# Interface mutations in a minibinder against a bS18 acetyltransferase

A binder at this site had to cover aromatic and aliphatic side chains while also accommodating nearby acidic and basic groups, which are costly to bury without a partner. The target was the [ribosomal protein bS18]-alanine N-acetyltransferase of an Acidobacteriota bacterium, and the binder was a helical protein of 94 residues.

Target sequence: MNGPGDSIVVERVSQPDPDDLAAIVALEADSFTNPWTPEALTTMLRSDITHLYVVRKQEHEIVGFCACWLIETELHINTLAVSSRYRRQGIATRLVRFVLEATGADKATLEVRRSNLAAIDLYEKLGFQATAVRERYYRNPDDDGLILWLNP

Starting binder sequence: EELTRQELEEEYFEIVEELLRIRKDKGLTKEERRAKILKQMDKLMELVDELRERNGDVDLDEIGPEFDKFMREDPTSKSALLELIRVVMRYIFR

Predicted complex (target, then binder):
């Protein structure tokens, strides 16, 4: 690990405390034009099928997260965000790699806006491939969704 | 009796959890599994219908064909089931 701030740690969280939850809600809202609402995100994170991974700086500050489902050996990434303050430091790549290793998943899938070229490039470098397009899948603004798979 | 948005979101996740539980239940015959999945699909469609009545943010013309596709395919198929629930998730929570 060669990142700045040598205390960046990725970990699984079983139950986020209120401060962690607030940070996750804020990251979601800051990262997407059509984010999960705070209520929806809270409900998803309470569900037994959801796994939560966070990226912490200095053991406290959440600077990224991934909420996903692990179904048998398939990883389904529902949302993943990294703080804009910490972009271009490889954190999203480290987070995805950590989650894949920690879950032991042999396949993974997610959706991205077709216009989100940076995210598409990140996932393609991780080995994901676009397998389908869902027309007008996203709104505000309207955009197609790409369905990406690792090891389809 | 109109559910709150949060209650609809909770219901969605309860339906998904039950669908996944049904899939893992090795004590079910193929016919029993199909019947239980279809019952949860009815609940999912009712939830989608409720969201349609509340606002125009959900494009139900795209969801209807996905349900029809699922019903033509084997509803006990893992990939067909997961694809449908992810599509519905994106329409519910966008």
């Amino acid at each position: 690990m060669n990142g700045p701030g040598d205390s960046i740690v990725v970990e699984r969280v079983s139950q986020p405390d209120p401060d962690d939850l607030a940070a996750i809600v804020a990251l979601e809202a800051d990262s997407f034009t059509n984010p999960w609402t705070p209520e929806a995100l809270t409900t998803m994170l309470r569900s037994d099928i959801t796994h939560l991974y966070v990226v912490r700086k200095q053991e406290h500050e959440i600077v990224g997260f991934c909420a996903c489902w692990l179904i048998e050996t398939e990883l389904h990434i529902n949302t993943l965000a990294v703080s804009s303050r910490y972009r271009r430091q490889g954190i999203a790549t480290r987070l995805v790699r950590f989650v894949l290793e920690a879950t032991g998943a042999d396949k993974a899938t997610l959706e991205v806006r077709r216009s989100n070229l940076a995210a598409i490039d990140l996932y393609e470098k991780l080995g994901f491939q676009a397998t389908a397009v869902r027309e007008r899948y996203y709104r505000n603004p309207d955009d197609d969704g790409l369905i990406l798979w690792l090891n389809p | 009796e109109e559910l709150t948005r949060q209650e609809l979101e909770e219901e969605y996740f309860e339906i998904v959890e039950e669908l996944l539980r049904i899939r893992k239940d090795k004590g079910l015959t193929k016919e029993e599994r199909r019947a239980k999945i279809l019952k949860q699909m009815d609940k999912l469609m009712e939830l989608v219908d409720e969201l349609r009545e509340r606002n125009g943010d959900v494009d139900l013309d795209e969801i209807g064909p996905e349900f029809d596709k699922f019903m033509r395919e084997d509803p006990t198929s893992k990939s067909a089931l997961l694809e449908l629930i992810r599509v519905v998730m994106r329409y519910i929570f966008r």

All structures and effects on binding were computational predictions, not measurements. Each variant was made from, and compared with, the best design so far, called the template.

## 1. L20P

L20P underperformed the template by a wide margin in silico. Binder Leu20, in helix 1, had rested against target Ile49 and Ile71, and the variant could not be placed reliably. Proline probably disrupted both the helix and this hydrophobic contact.

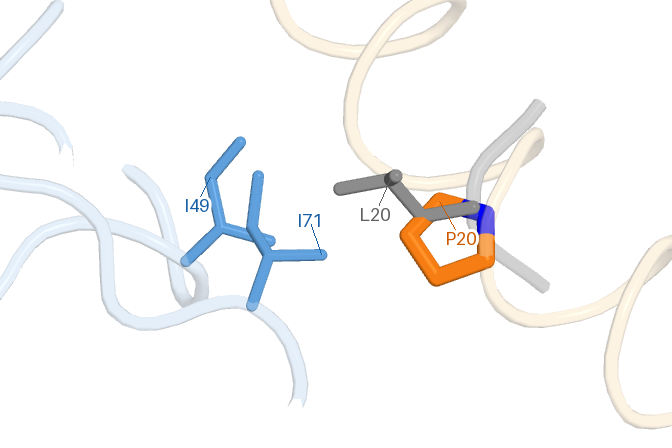
L20P overlaid on the template's pose near target Ile49 and Ile71, with the old side chain gray, the new one orange and target residues blue. The close-ups each come from a single predicted structure, whose polar contacts are dashed; the text counts only contacts that most of the models share.

## 2. F13N

F13N outperformed the template in silico and replaced it. In helix 1, Phe13 had contacted target Trp36, Thr43, Met44, Ser47 and Trp69, whereas Asn13 hydrogen-bonded to the Thr43 backbone. Binder Phe93 gained contact with target Thr43 and Met44. This repacking and the new bond may have outweighed the loss of the ring.

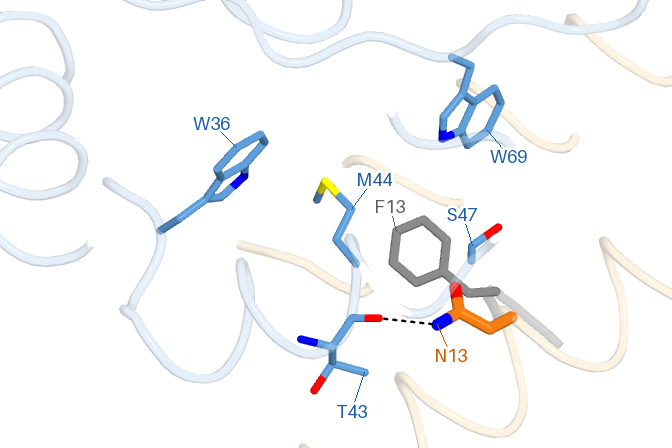
F13N with target Trp36, Thr43, Met44, Ser47 and Trp69.

## 3. Q6H, V87Y, R94L

Together, Q6H, V87Y and R94L markedly underperformed. The original residues had only grazed the target: Gln6 (helix 1) at Thr43 and Arg46, Val87 (helix 4) at Arg134 and Tyr137, and terminal Arg94 at Asn34. Such faint contacts did not explain why no dependable complex emerged.

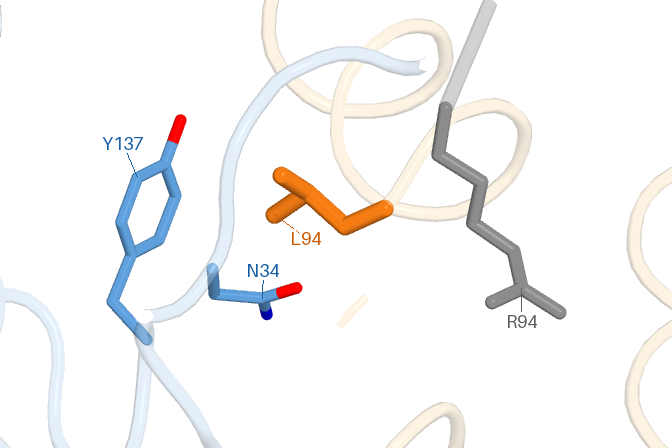
R94L with target Asn34 and Tyr137.

## 4. E62R, E83D

The variant carrying E62R and E83D outperformed the template, and both mutations were kept. Binder position 62, in helix 3, moved from target Tyr137 to Arg139 despite the like charge. In helix 4, Asp83 formed a salt bridge with target Arg134, which Glu83 had only brushed in the template. The shorter acid may have fitted better, but neither mutation was tested alone.

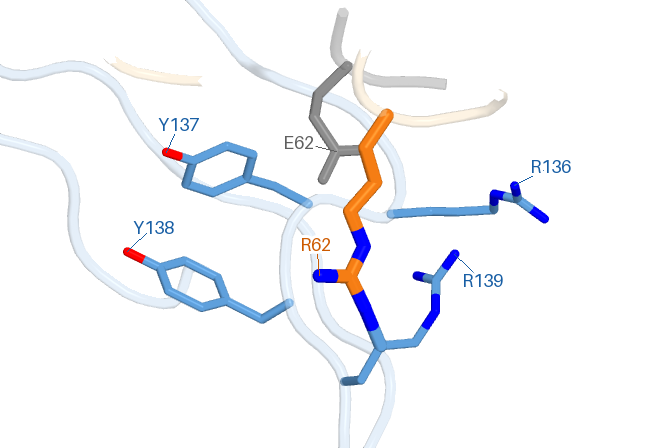
E62R with target Arg136, Tyr137, Tyr138 and Arg139.

## 5. D61Y, R86L, F93I

Combining D61Y, R86L and F93I gave a variant that underperformed severely, with an uncertain binding mode. Binder Asp61 (helix 3) had lacked a steady partner. In helix 4, Arg86 had engaged target Trp69, His76, Asn78 and Glu111, and Phe93 had covered target Ala40, Thr43 and Met44. Losing either the Glu111 salt bridge or the aromatic packing could have contributed.

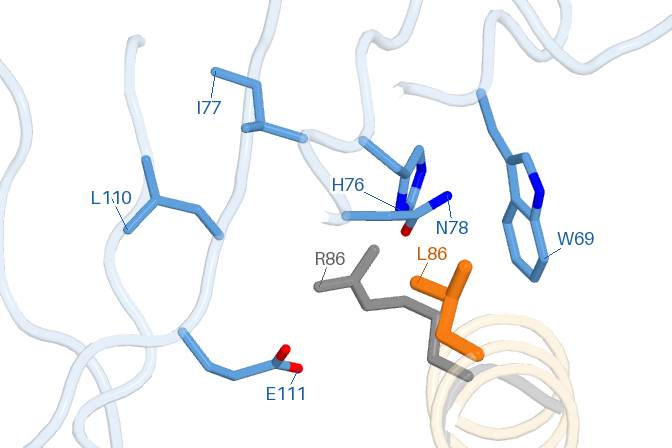
R86L overlaid on the template's pose near target Trp69, His76, Asn78 and Glu111.

## 6. N13G

N13G greatly underperformed in silico. The hydrogen bond to the target Thr43 backbone disappeared, and binder Glu9 lost its contacts with target Ala40 and Thr43. Removing bulk at position 13 thus appeared insufficient: glycine offers no side-chain donor and may also have loosened helix 1.

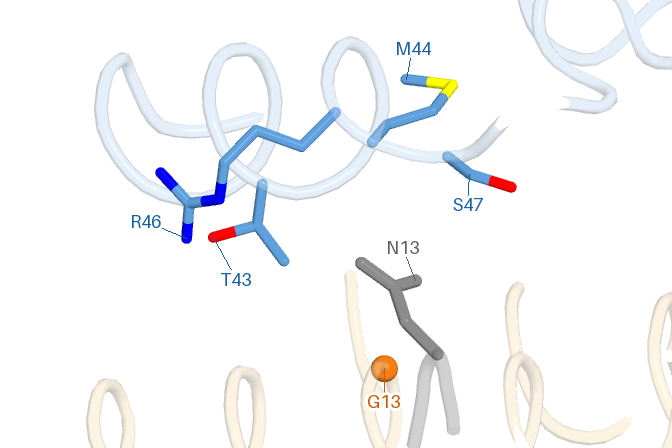
N13G with target Thr43, Met44, Arg46 and Ser47.

## 7. E9P, K24H, D61N

With E9P, K24H and D61N, the binder underperformed heavily and found no trustworthy placement. Its Glu9 had contacted target Ala40 and hydrogen-bonded to Thr43, its Lys24 had skimmed target Glu72, and its Asp61 had been unengaged. Proline within helix 1 was a plausible cause, though not an isolated one.

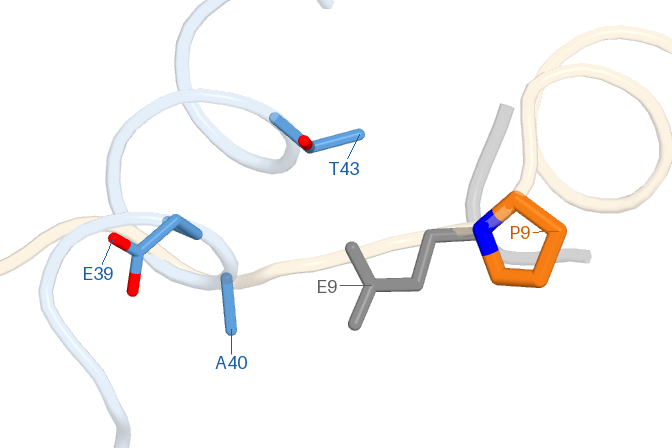
E9P overlaid on the template's pose near target Glu39, Ala40 and Thr43.

## 8. F93M

F93M underperformed the template. Binder Met93 kept target Ala40 and reached Trp36 but gave up Thr43 and Met44, while binder Arg86 lost contact with target Trp69. New polar contacts elsewhere did not compensate, suggesting that a broad, rigid ring suited this target helix better than a flexible chain.

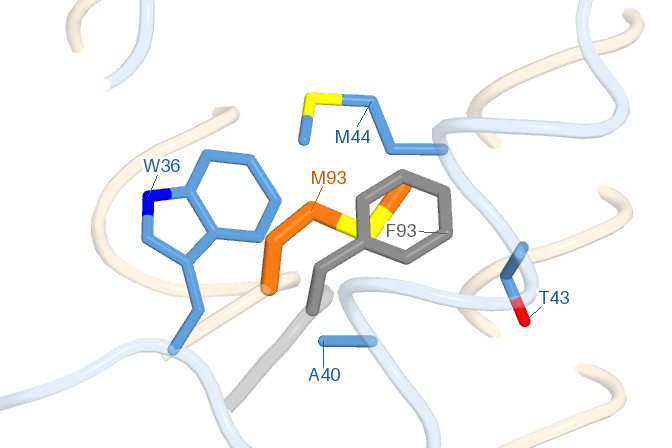
F93M with target Trp36, Ala40, Thr43 and Met44.

## 9. E66D, L82H, V87Q

E66D, L82H and V87Q jointly underperformed by a large margin, leaving the complex poorly defined. Binder Glu66 (helix 3) had paired with target Arg134. In helix 4, Val87 had touched the same arginine, and Leu82 had lain against target Ile71 and His76. Either shortening the acid or making the packing residues polar might have been responsible.

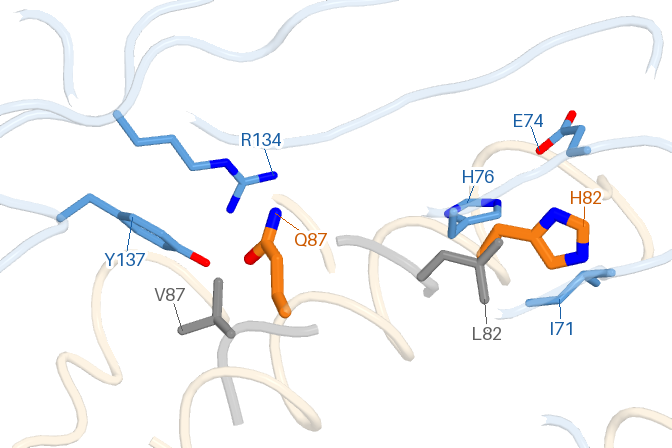
L82H and V87Q with target Ile71, Glu74, His76, Arg134 and Tyr137.

## 10. V16Y, K78F, F93D

The V16Y, K78F and F93D variant strongly underperformed and could not be positioned with confidence. Binder Val16 (helix 1) had scarcely reached target Ile49, but Lys78 (helix 4) had formed salt bridges with target Glu72 and Glu74. Phenylalanine cannot make those bridges, and Asp93 would bring charge to the largely nonpolar surface around target Ala40 and Met44.

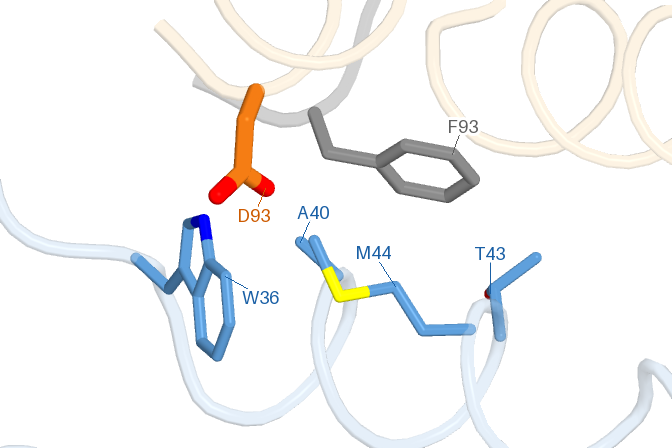
F93D overlaid on the template's pose near target Trp36, Ala40, Thr43 and Met44.

## 11. E17W, L20M, F93L

Introduced together, E17W, L20M and F93L underperformed sharply, with no credible pose. Binder Glu17 (helix 1) had lightly contacted target Arg46, Ser47 and Asp48. The other mutations stayed hydrophobic but reshaped side chains facing target Ile49 and Ile71 (position 20) and Ala40, Thr43 and Met44 (position 93). Their effects could not be separated from that of the bulky tryptophan.

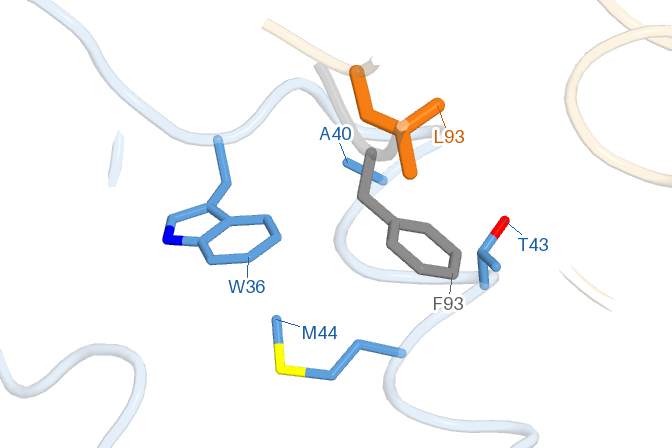
F93L with target Trp36, Ala40, Thr43 and Met44.

## 12. R62D, F93Y, R94Y

R62D with F93Y and R94Y underperformed in silico. Binder Asp62 turned a like-charge contact with target Arg139 into a salt bridge, Tyr93 kept the partners of Phe93, and Tyr94 met target Trp36. Although binder Glu9 lost its hydrogen bond to target Thr43, the contacts did not clearly explain the decline.

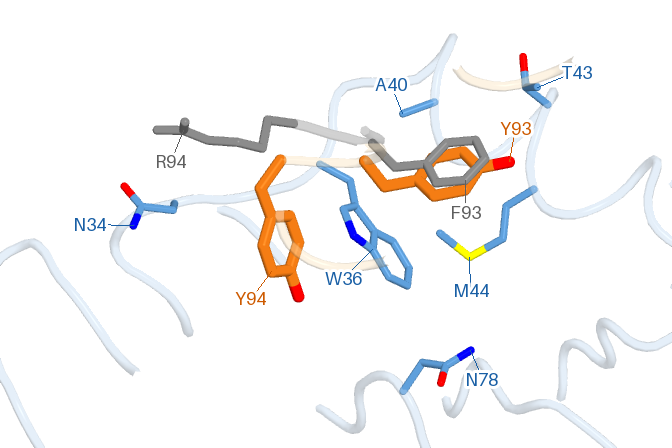
F93Y and R94Y with target Asn34, Trp36, Ala40, Thr43 and Met44.

## 13. L82I, M89H, Y91E

L82I, M89H and Y91E, all in helix 4, together outperformed the template and were carried forward. Binder Ile82 retained target Ile71 and His76, while position 91 still had no steady partner. Binder His89 kept target Trp69 and exchanged Asn78 for Met44, and binder Arg86 gained a hydrogen bond to the target Ile77 backbone. The helix may have seated better as a whole.

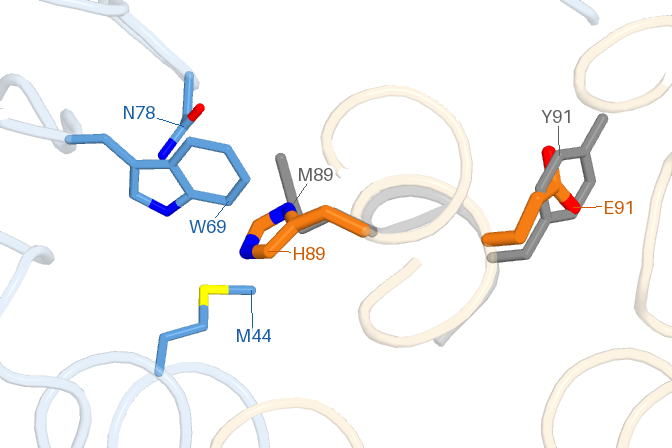
M89H and Y91E with target Met44, Trp69 and Asn78.

## 14. G64N

G64N roughly matched the template and was not retained. Neither glycine nor asparagine at this helix 3 position made lasting contact with the target, consistent with the neutral result.

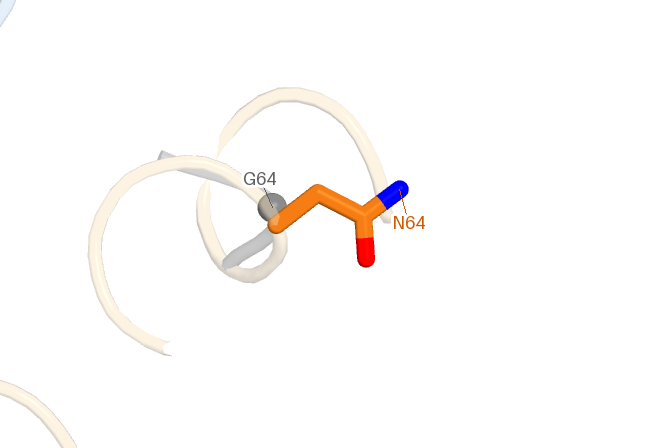
G64N, with no target residue near enough to be drawn.

## 15. D83E, R90E

The pair D83E and R90E underperformed drastically and yielded no reliable complex. In helix 4, Asp83 had paired with target Arg134, and Arg90 had leaned on and hydrogen-bonded to target Tyr137. Charge reversal at position 90 could have broken the latter interaction, though the longer acid at 83 may also have mattered.

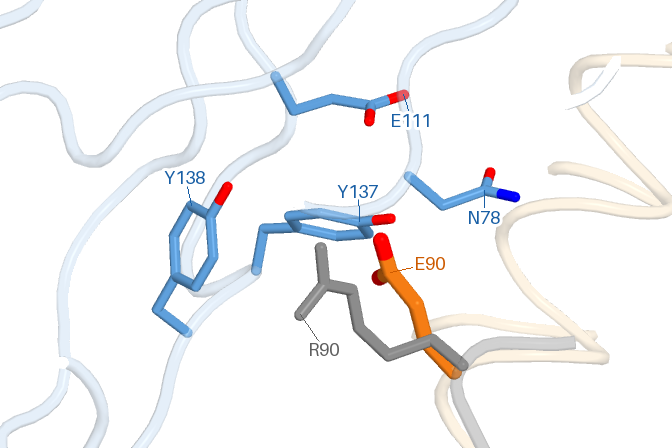
R90E overlaid on the template's pose near target Asn78, Glu111, Tyr137 and Tyr138.

## 16. E9L, I85L, R86K

The combination of E9L, I85L and R86K outperformed the template and succeeded it. Binder Leu9 only grazed target Thr43, where Glu9 had contacted both Ala40 and Thr43. In helix 4, Leu85 preserved packing against target Trp69. Binder Lys86 kept the salt bridge to target Glu111 and hydrogen-bonded to His76 instead of Ile77 and Asn78. It also lacked the arginine's close approach to target Arg134, possibly easing repulsion, although no single mutation could be credited.

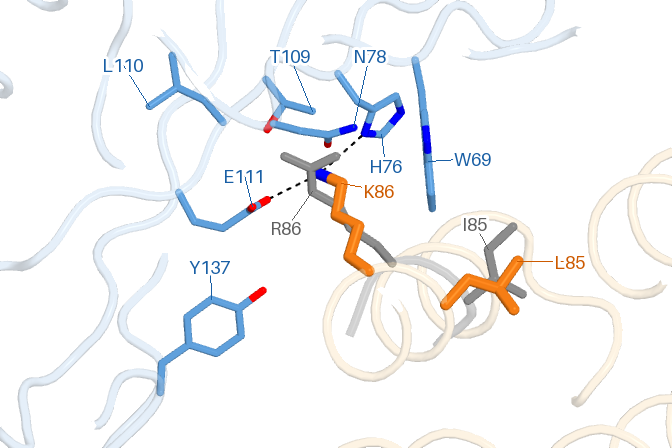
R86K and I85L with target Trp69, His76, Asn78 and Glu111.

## 17. D83F

D83F underperformed in silico. Binder Phe83 lay against target Arg134 in place of the aspartate's salt bridge. Helix 1 gained some contacts without offsetting the loss, which suggested that this arginine was better served by an opposite charge than by a ring.

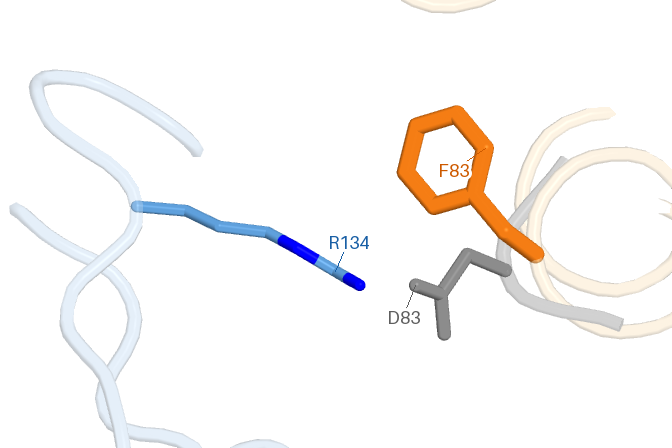
D83F with target Arg134.

## What the predictions favored

Variant 16 was the best design, far outperforming the starting binder in silico with a confidently predicted interface. It carried E9L, F13N, E62R, L82I, E83D, I85L, R86K, M89H and Y91E.

Final binder sequence: EELTRQELLEEYNEIVEELLRIRKDKGLTKEERRAKILKQMDKLMELVDELRERNGDVDLDRIGPEFDKFMREDPTSKSALIDLLKVVHREIFR

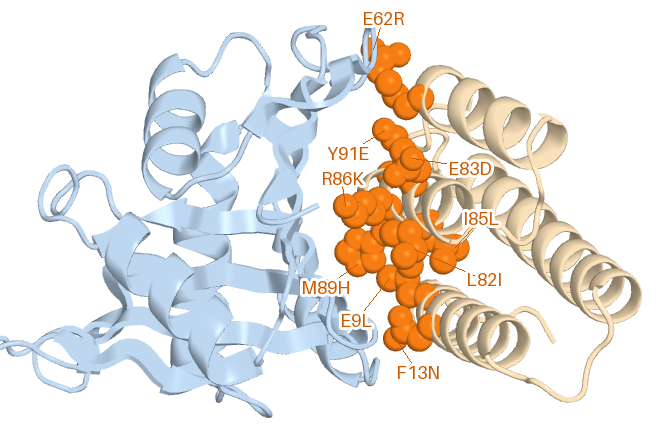
The final complex, with the target pale blue, the binder pale orange and side chains that differ from the start as orange spheres.

The predictions favored an interface carried largely by binder helix 4. Its packing came from Phe93 over target Ala40, Thr43 and Met44, His89 against target Met44 and Trp69, and aliphatic residues at 82 and 85 against target Ile71, His76 and Trp69. Helix 1 added Leu20 at target Ile49 and a compact hydrogen-bond donor, Asn13, at the target Thr43 backbone.

Around this packing, the favored designs matched the target's charges. Basic residues at binder positions 78 and 86 faced target Glu72, Glu74 and Glu111, and acids at 66 and 83 faced target Arg134. Binder Arg90 engaged target Tyr137, and binder Arg62 paired with target Asp142.

Single mutations supported Asn13, Asp83 and Phe93 most directly, while most other preferences rested on contacts and combined mutations. The predictions disfavored proline at 20, glycine or phenylalanine at 13, phenylalanine at 83 and methionine at 93. Less certainly, they argued against removing the positive charge at 78, 86 or 90.